Researcher: An arginine on one strand of the target, a DUF4468 domain-containing protein from Myroides, meets both an aspartate and a tyrosine of our starting minibinder.

The target is MKKLLLLFAVLLTNVTFAQHFEVTPEGLKSKANQEPYLVLDFEGKTASELYDAAVLFVNETFKNPNHVIKSDIKDKKLRFSQRHSMRVKNGGVKIPVDITFDNELSFKDGKVKYEIVALDMGGMEFTGNVWKCYAIWNEKNGKLRLEEEKNELEAYFNAVAQQFVDAVNTNDDEW

The starting binder is GERERKLKEARQFKANILEAMDYAVAKIQDGEIYEEGKYQPSDSVENWQEFYKDLEKLLAQTKARIAELEAQ

Here is the predicted structure of the unmutated complex.
Amino acid sequence: MKKLLLLFAVLLTNVTFAQHFEVTPEGLKSKANQEPYLVLDFEGKTASELYDAAVLFVNETFKNPNHVIKSDIKDKKLRFSQRHSMRVKNGGVKIPVDITFDNELSFKDGKVKYEIVALDMGGMEFTGNVWKCYAIWNEKNGKLRLEEEKNELEAYFNAVAQQFVDAVNTNDDEW
Amino acid sequence: GERERKLKEARQFKANILEAMDYAVAKIQDGEIYEEGKYQPSDSVENWQEFYKDLEKLLAQTKARIAELEAQ
């Protein structure tokens, strides 16, 4: 009974723990170690296989893949841009923000380093002066202001990371 | 006086709403170009269209307030 619950808890922890960004006053960071990137584990895959899977993912996901790819170093690095839209509450209305960012993937045997770079949050900021902008935290007192938006950003970026993980694992099944 | 101050503020708010509506139109057009020709589907166009509708309601309310103040 206790060993089964422990095994189940370990499985749930691995799913939620190893591949999580958190949104902090200093930006997006790995929940595990506070680095600005995640390390995604793919046991048994080479850097070349992981690179090829990422290229396939971009080609299947984007309407014009060549227009989103910013850097492509075979078997080593792939950087591609993406846009997301969400809404920010302000004065009783919800104002759209268009978020643009680059996904930067670096490949090694069994691993992909995933970092969100060139992040433009469309007027939202992690911290700042609340009189002139949409700051998630107030820079002077550290108060969390935009809790719902913080949670939505966090869920979004983790979903993006998971979408890539799922694509890599699913591609093997297709053949 | 008070009435004139409130009218000035309401008229400025109306002007701000109209600027926001122009901006939303530009963002809708940019989003349509982004989604259609180059990159990926996104909710950006829908989000800006909904915001434009919200601004239409706010504009109507602000026009009514201006009319109220002018009638005093």
């Amino acid at each position: 009974m206790k060993k089964l619950l422990l095994l189940f808890a370990v499985l749930l922890t691995n799913v939620t723990f190893a591949q999580h960004f958190e949104v902090t006053p200093e930006g997006l960071k790995s929940k595990a170690n506070q680095e600005p990137y995640l390390v995604l584990d793919f046991e048994g895959k080479t850097a070349s296989e992981l690179y090829d899977a990422a290229v396939l993912f971009v080609n299947e996901t984007f309407k014009n893949p060549n227009h989103v790819i910013k850097s492509d170093i075979k078997d080593k690095k792939l950087r591609f841009s993406q846009r997301h839209s969400m809404r920010v509450k302000n004065g009783g209305v919800k104002i759209p923000v268009d978020i643009t960012f680059d996904n930067e993937l670096s490949f090694k045997d069994g691993k992909v380093k995933y970092e969100i770079v060139a992040l433009d949050m469309g007027g939202m900021e992690f911290t700042g002066n609340v009189w002139k902008c949409y700051a998630i935290w107030n820079e002077k007192n550290g108060k969390l202001r935009l809790e719902e938006e913080k949670n939505e950003l966090e869920a979004y970026f983790n979903a993006v990371a998971q979408q890539f993980v799922d694509a890599v694992n699913t591609n093997d099944d297709e053949w | 006086g008070e009435r004139e101050r409130k009218l000035k503020e309401a008229r400025q708010f109306k002007a701000n709403i109209l600027e926001a509506m122009d901006y939303a139109v530009a963002k809708i057009q940019d989003g349509e170009i982004y989604e259609e020709g180059k990159y990926q589907p996104s909710d950006s166009v829908e989000n800006w269209q909904e915001f434009y509708k919200d601004l239409e309601k706010l504009l109507a309310q602000t026009k009514a307030r201006i009319a109220e103040l002018e009638a005093q």

Modeller: That is the target's Arg83. The structures and outcomes here all come from computation, with no experiment behind them.

Researcher: What happens with binder glutamine 40 to histidine, serine 44 to alanine and phenylalanine 51 to leucine?

Modeller: Predicted affinity decreases sharply, and no reliable pose emerges. In the parent, loop residue Gln40 hydrogen-bonds to the target's Arg83 backbone, while on helix 2 Ser44 bonds to target Asp98 and Phe51 rests on target Ile95 and Pro96. Any of these could matter.

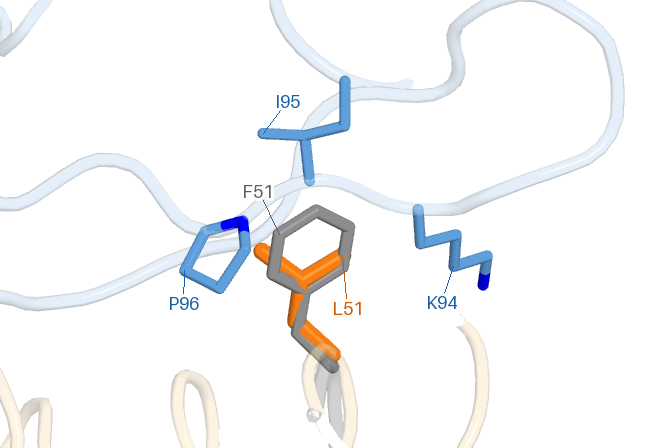
Phenylalanine 51 to leucine, overlaid on the parent's pose near Lys94, Ile95 and Pro96, with the old side chain gray, the new orange and target residues blue. Dashes in these pictures mark polar contacts in a single prediction; the text goes by what most predictions agree on, which may be fewer bonds.

Researcher: And tyrosine 34 to tryptophan, glutamine 40 to asparagine and phenylalanine 51 to leucine?

Modeller: This is a much poorer predicted binder, also without a dependable pose. Tyr34, on helix 1, lies against target Arg83 in the parent. Leucine 51 recurs, so the missing ring is a suspect, though not isolated.

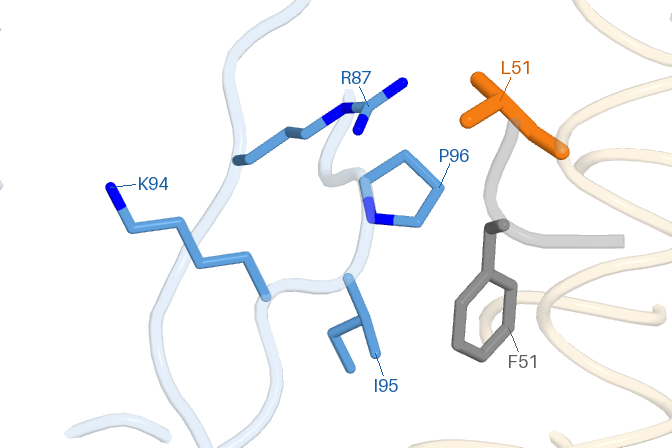
Phenylalanine 51 to leucine, with target Arg87, Lys94, Ile95 and Pro96.

Researcher: What about glutamate 36 to arginine, serine 42 to tyrosine and aspartate 54 to asparagine?

Modeller: Predicted binding is greatly reduced, and placement is uncertain. The original residues only graze target Lys63, Arg83 and Arg87, respectively, so contacts explain little. Added positive charge may suit this basic surface poorly.

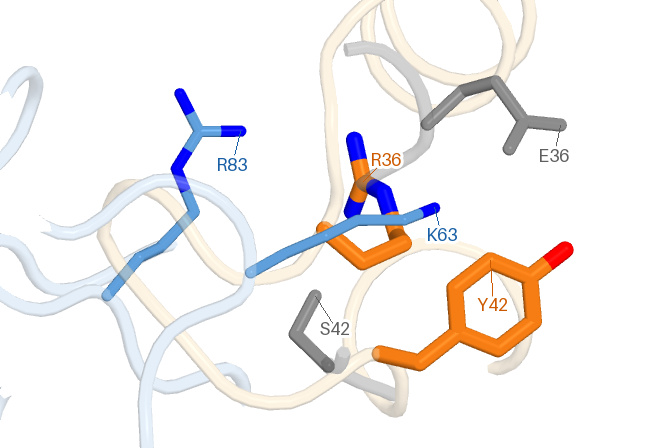
Glutamate 36 to arginine and serine 42 to tyrosine, overlaid on the parent's pose near target Lys63 and Arg83.

Researcher: Lysine 27 to tyrosine, glycine 31 to proline and glutamate 36 to threonine?

Modeller: The set is predicted to be very harmful, leaving no trustworthy pose. Tyrosine cannot reproduce Lys27's salt bridge to target Asp98, and proline may distort helix 1.

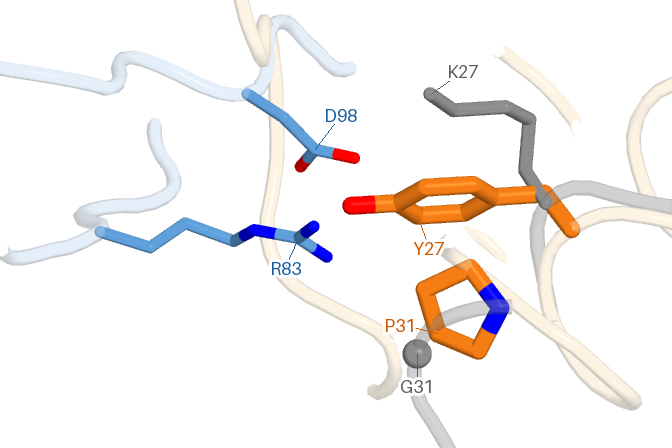
Lysine 27 to tyrosine and glycine 31 to proline, overlaid on the parent's pose near target Arg83 and Asp98.

Researcher: How do tyrosine 34 to glutamate, serine 44 to leucine and phenylalanine 51 to aspartate fare?

Modeller: Predicted affinity decreases steeply, with no settled pose. Leucine cannot hydrogen-bond to target Asp98 as Ser44 does, and aspartate is probably a poor match for the nonpolar Ile95 and Pro96.

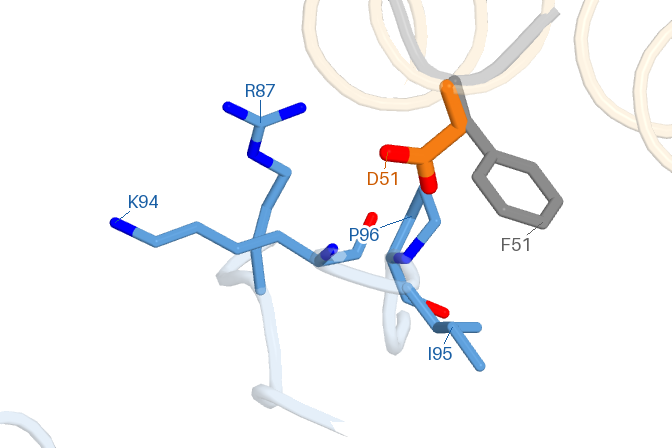
Phenylalanine 51 to aspartate, overlaid on the parent's pose near target Arg87, Lys94, Ile95 and Pro96.

Researcher: Take glutamate 35 to tyrosine, glutamate 50 to serine and aspartate 54 to tryptophan.

Modeller: That variant is a poorer predicted binder. Position 50 trades its salt bridge with target Arg87 for a hydrogen bond, Trp54 reaches target Val93, and Tyr35 finds no steady partner. The pose shifts, drawing binder Tyr39 away from target Lys63, His67 and Val68.

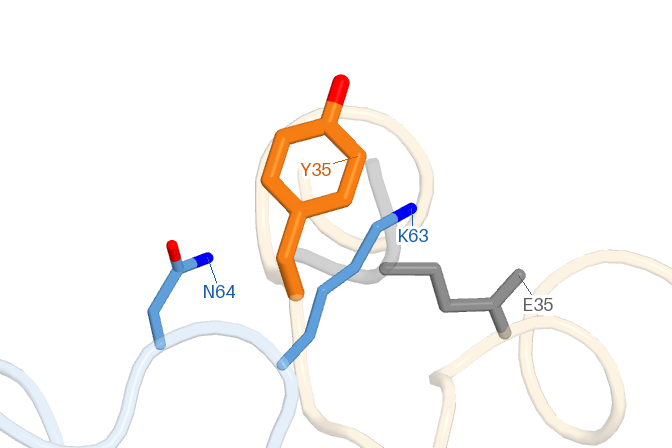
Glutamate 35 to tyrosine, with target Lys63 and Asn64.

Researcher: Aspartate 30 to valine, lysine 38 to proline and asparagine 47 to serine?

Modeller: Predicted binding is severely reduced, and the pose is unresolved. In the parent, Asp30 pairs with target Arg83, Asn47 bonds to target Ser85, and Lys38's backbone bonds to target Asn64. Proline lacks an amide hydrogen and could disrupt that backbone pairing.

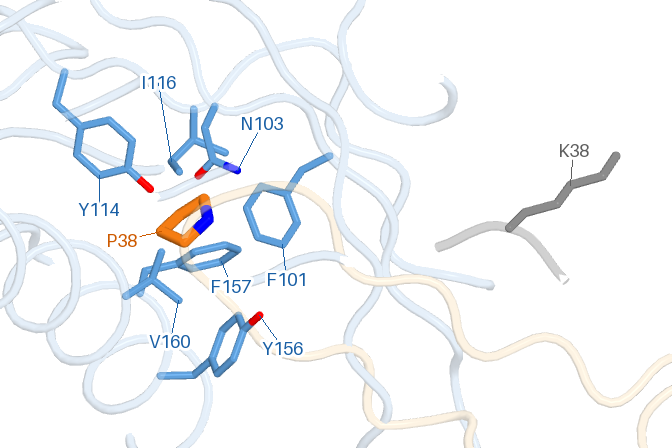
Lysine 38 to proline, overlaid on the parent's pose, with target residues including Phe101, Tyr114 and Phe157.

Researcher: What of tyrosine 34 to asparagine, glycine 37 to glutamine and serine 42 to asparagine?

Modeller: Predicted affinity increases, and this becomes the parent. The contacts do not explain it: the new residues only brush target Arg83, while Tyr34's packing, Asp30's salt bridge and Tyr39's backbone bond to target Lys63 disappear.

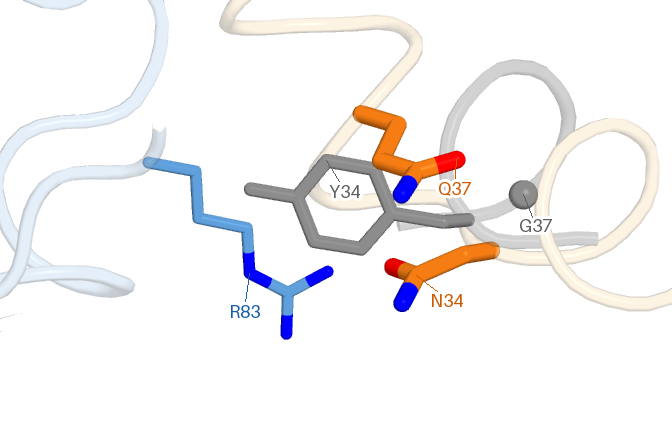
Glycine 37 to glutamine and tyrosine 34 to asparagine near target Arg83, with the old binder overlaid on the new pose.

Researcher: And the binder's lysine 38 to aspartate with its lysine 63 to glutamate?

Modeller: The pair is predicted to be helpful and is carried forward. Neither lysine holds a steady contact in the parent. Asp38, ending helix 1, forms a salt bridge with target Arg83, bonds to His67 and the Lys63 backbone, and sits against Val68. Binder Asn34 now bonds to Arg83, and Gln37's backbone to target Asn64. Asp38 is the likelier contributor, since Glu63 has no steady partner, although overall charge could help too.

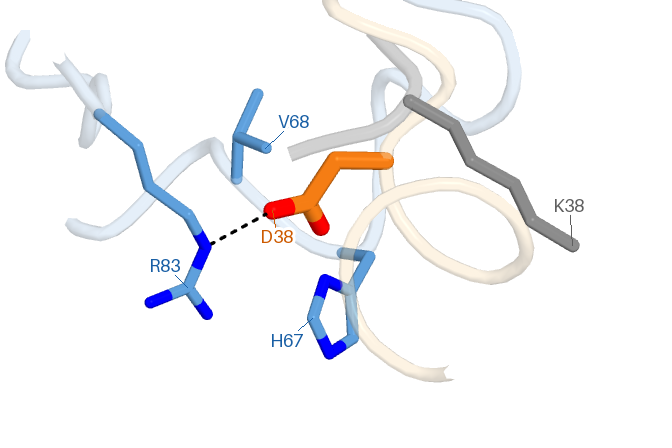
Lysine 38 to aspartate near target His67, Val68 and Arg83, with the old binder overlaid on the new pose.

Researcher: Tyrosine 39 to leucine and glutamine 40 to glutamate?

Modeller: Predicted binding is reduced. Loop residue 39 moves from target Lys63 to a broader patch including Phe62, Val68 and Arg83, but Glu40 loses glutamine's packing and backbone bond, and Asn34 releases Arg83. Leucine's extra packing seems not to compensate.

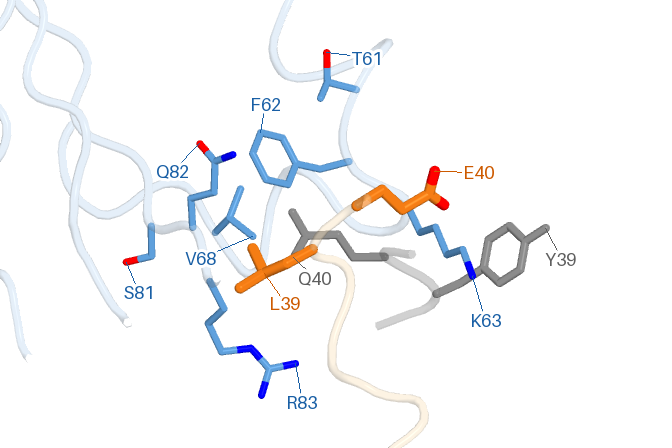
Tyrosine 39 to leucine and glutamine 40 to glutamate near target Phe62, Val68 and Arg83, with the old binder overlaid on the new pose.

Researcher: How about aspartate 38 to asparagine, asparagine 42 to threonine and tryptophan 48 to histidine?

Modeller: Predicted affinity decreases. Neutral Asn38 gives up the salt bridge and merely skims target Asn64. On helix 2, His48 keeps target Pro96 but loses tryptophan's hydrogen bond to Asp98. Either loss might outweigh Thr42's new packing against Arg83.

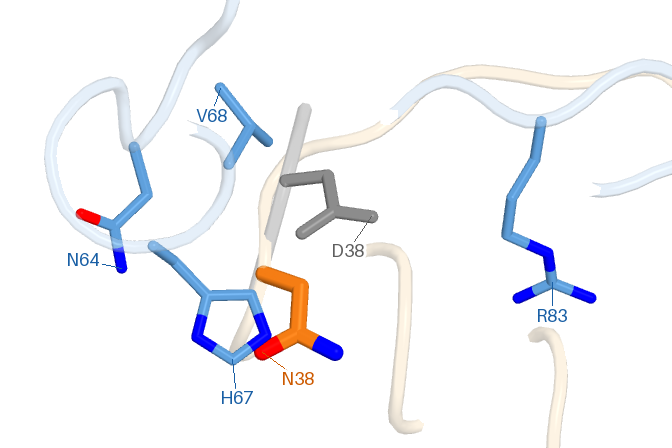
Aspartate 38 to asparagine, with target Asn64, His67, Val68 and Arg83.

Researcher: Glutamine 37 to leucine, aspartate 38 to asparagine and aspartate 43 to histidine?

Modeller: This is a poorer predicted binder. Leu37 keeps its backbone bond to target Asn64 but leaves His67, and position 43 still only grazes target Ser85. Asn38 retains just packing on His67. Although binder Asp30 regains Arg83, both asparagine variants suggest that charge at 38 matters.

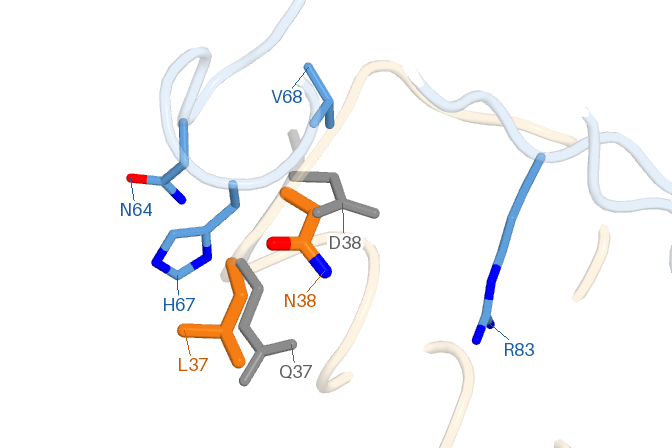
Aspartate 38 to asparagine and glutamine 37 to leucine, with target Asn64, His67, Val68 and Arg83.

Researcher: What about aspartate 38 to isoleucine, glutamine 40 to threonine and phenylalanine 51 to tyrosine?

Modeller: Together they are predicted to be highly harmful, with no credible pose. Isoleucine cannot make Asp38's side-chain bonds, and tyrosine may push a hydroxyl into the nonpolar patch of target Val93, Ile95 and Pro96.

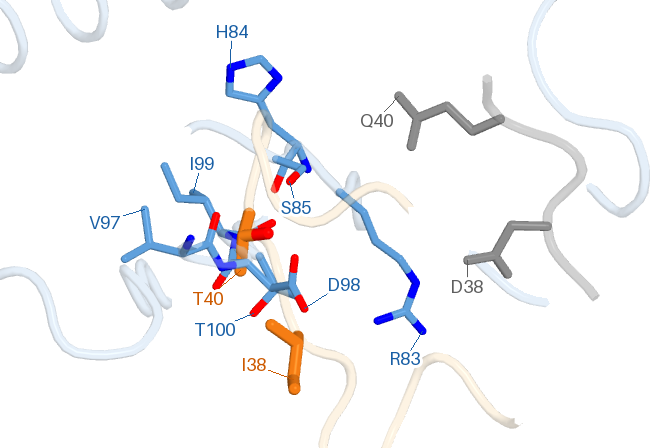
Aspartate 38 to isoleucine and glutamine 40 to threonine, overlaid on the parent's pose, with target residues including Arg83, Ser85 and Asp98.

Researcher: Tyrosine 39 to glycine, glutamine 40 to proline and aspartate 43 to glycine?

Modeller: Predicted binding is improved, making this the parent. Pro40 nestles against target Thr61 and Phe62, so glutamine's hydrogen bond appears dispensable. The glycines make only glancing contact, while binder Asn42 settles on Arg83 and Asp54 pairs with target Arg87. Glycine's freedom and proline's rigidity may together favor a better-fitting loop.

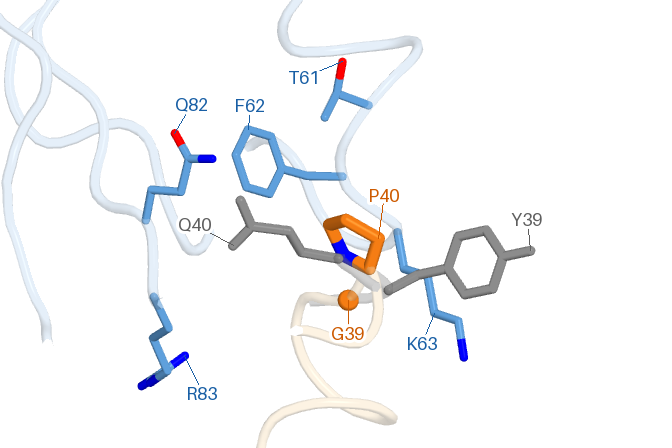
Glutamine 40 to proline and tyrosine 39 to glycine, with target Thr61, Phe62, Lys63, Gln82 and Arg83.

Researcher: And isoleucine 17 to glutamate, glutamine 37 to leucine and tryptophan 48 to tyrosine?

Modeller: Predicted affinity decreases. Tyr48 keeps target Pro96 but loses Met124 and the Asp98 bond, suggesting that tryptophan's size and ring NH both count. Leu37 preserves glutamine's contacts, position 17 on helix 1 loses a faint touch on target Trp131, and Asn34's bond to Arg83 goes.

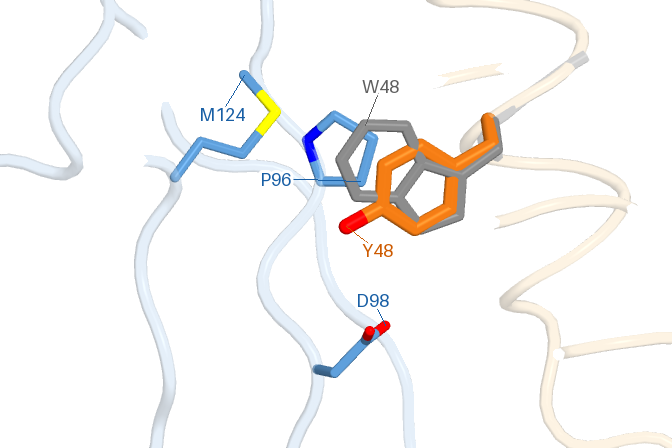
Tryptophan 48 to tyrosine, with target Pro96, Asp98 and Met124.

Researcher: Lysine 27 to phenylalanine, proline 40 to leucine and tryptophan 48 to methionine?

Modeller: The result is a far poorer predicted binder that cannot be placed reliably. Neither phenylalanine nor methionine can replace the polar links from Lys27 and Trp48 to target Asp98, and leucine may loosen the loop.

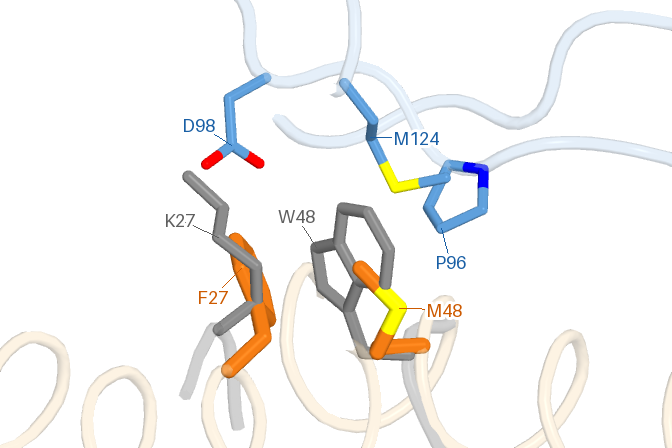
Tryptophan 48 to methionine and lysine 27 to phenylalanine, with target Pro96, Asp98 and Met124.

Researcher: What about glutamate 19 to leucine, glutamate 36 to aspartate and glycine 39 to isoleucine?

Modeller: Predicted binding is strongly reduced. The shorter Asp36 loses glutamate's salt bridge to target Lys63, and neither Leu19 on helix 1 nor Ile39 holds a contact. Asn34 leaves Arg83 and Asp38 loses its backbone bond, perhaps because branched isoleucine strains the turn.

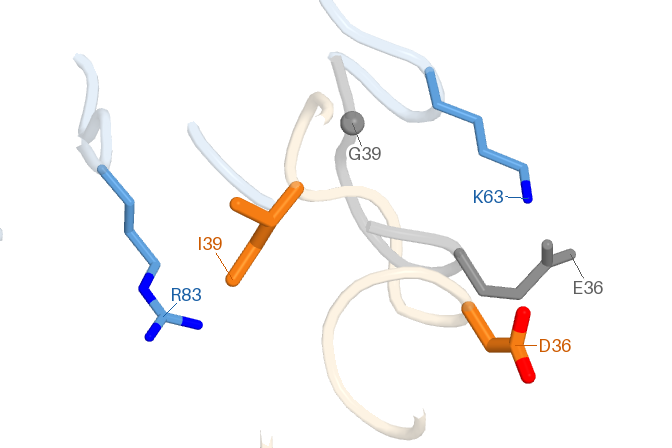
Glycine 39 to isoleucine and glutamate 36 to aspartate, with target Lys63 and Arg83.

Researcher: Which design comes out best overall?

Modeller: The one carrying Asn34, Gln37, Asp38, Gly39, Pro40, Asn42, Gly43 and Glu63. It is a far better predicted binder than the start, with a confidently modelled interface.

Its sequence is GERERKLKEARQFKANILEAMDYAVAKIQDGEINEEQDGPPNGSVENWQEFYKDLEKLLAQTEARIAELEAQ

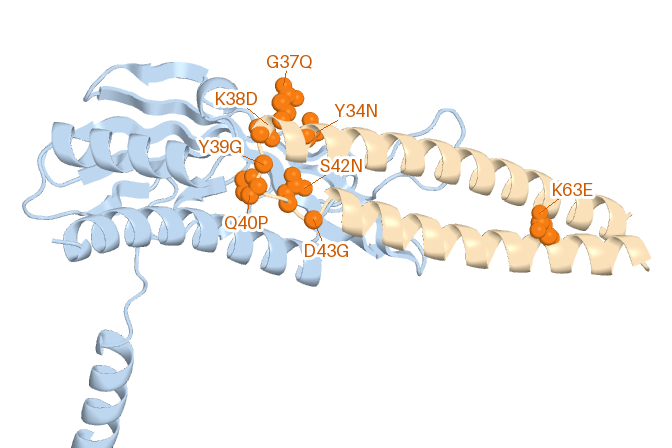
The whole final complex, with the target pale blue, the binder pale orange and side chains that differ from the start as orange spheres.

Researcher: So what does this target want from a binder?

Modeller: The predictions favor acidic side chains facing its basic ones: binder Asp38 at Arg83, supported by Asn34, with Glu36 at Lys63 and Asp54 at Arg87. They favor a glycine-proline turn at 39 and 40 against target Thr61 and Phe62. Target Asp98 takes a positive Lys27 and hydrogen bonds from Ser44 and Trp48. Binder Trp48 and Phe51 cover the nonpolar patch around target Pro96 and Met124, while Phe13, Ala20, Tyr23, Leu55 and Leu58, never substituted, pack around target Phe126 and Trp131.

The predictions disfavor removing the charge at 27 or 38, shortening or neutralizing Glu36, replacing Trp48 or Phe51, bulky aliphatic residues at 39, and proline within helix 1. Every variant combines substitutions, so each single-position preference remains an inference.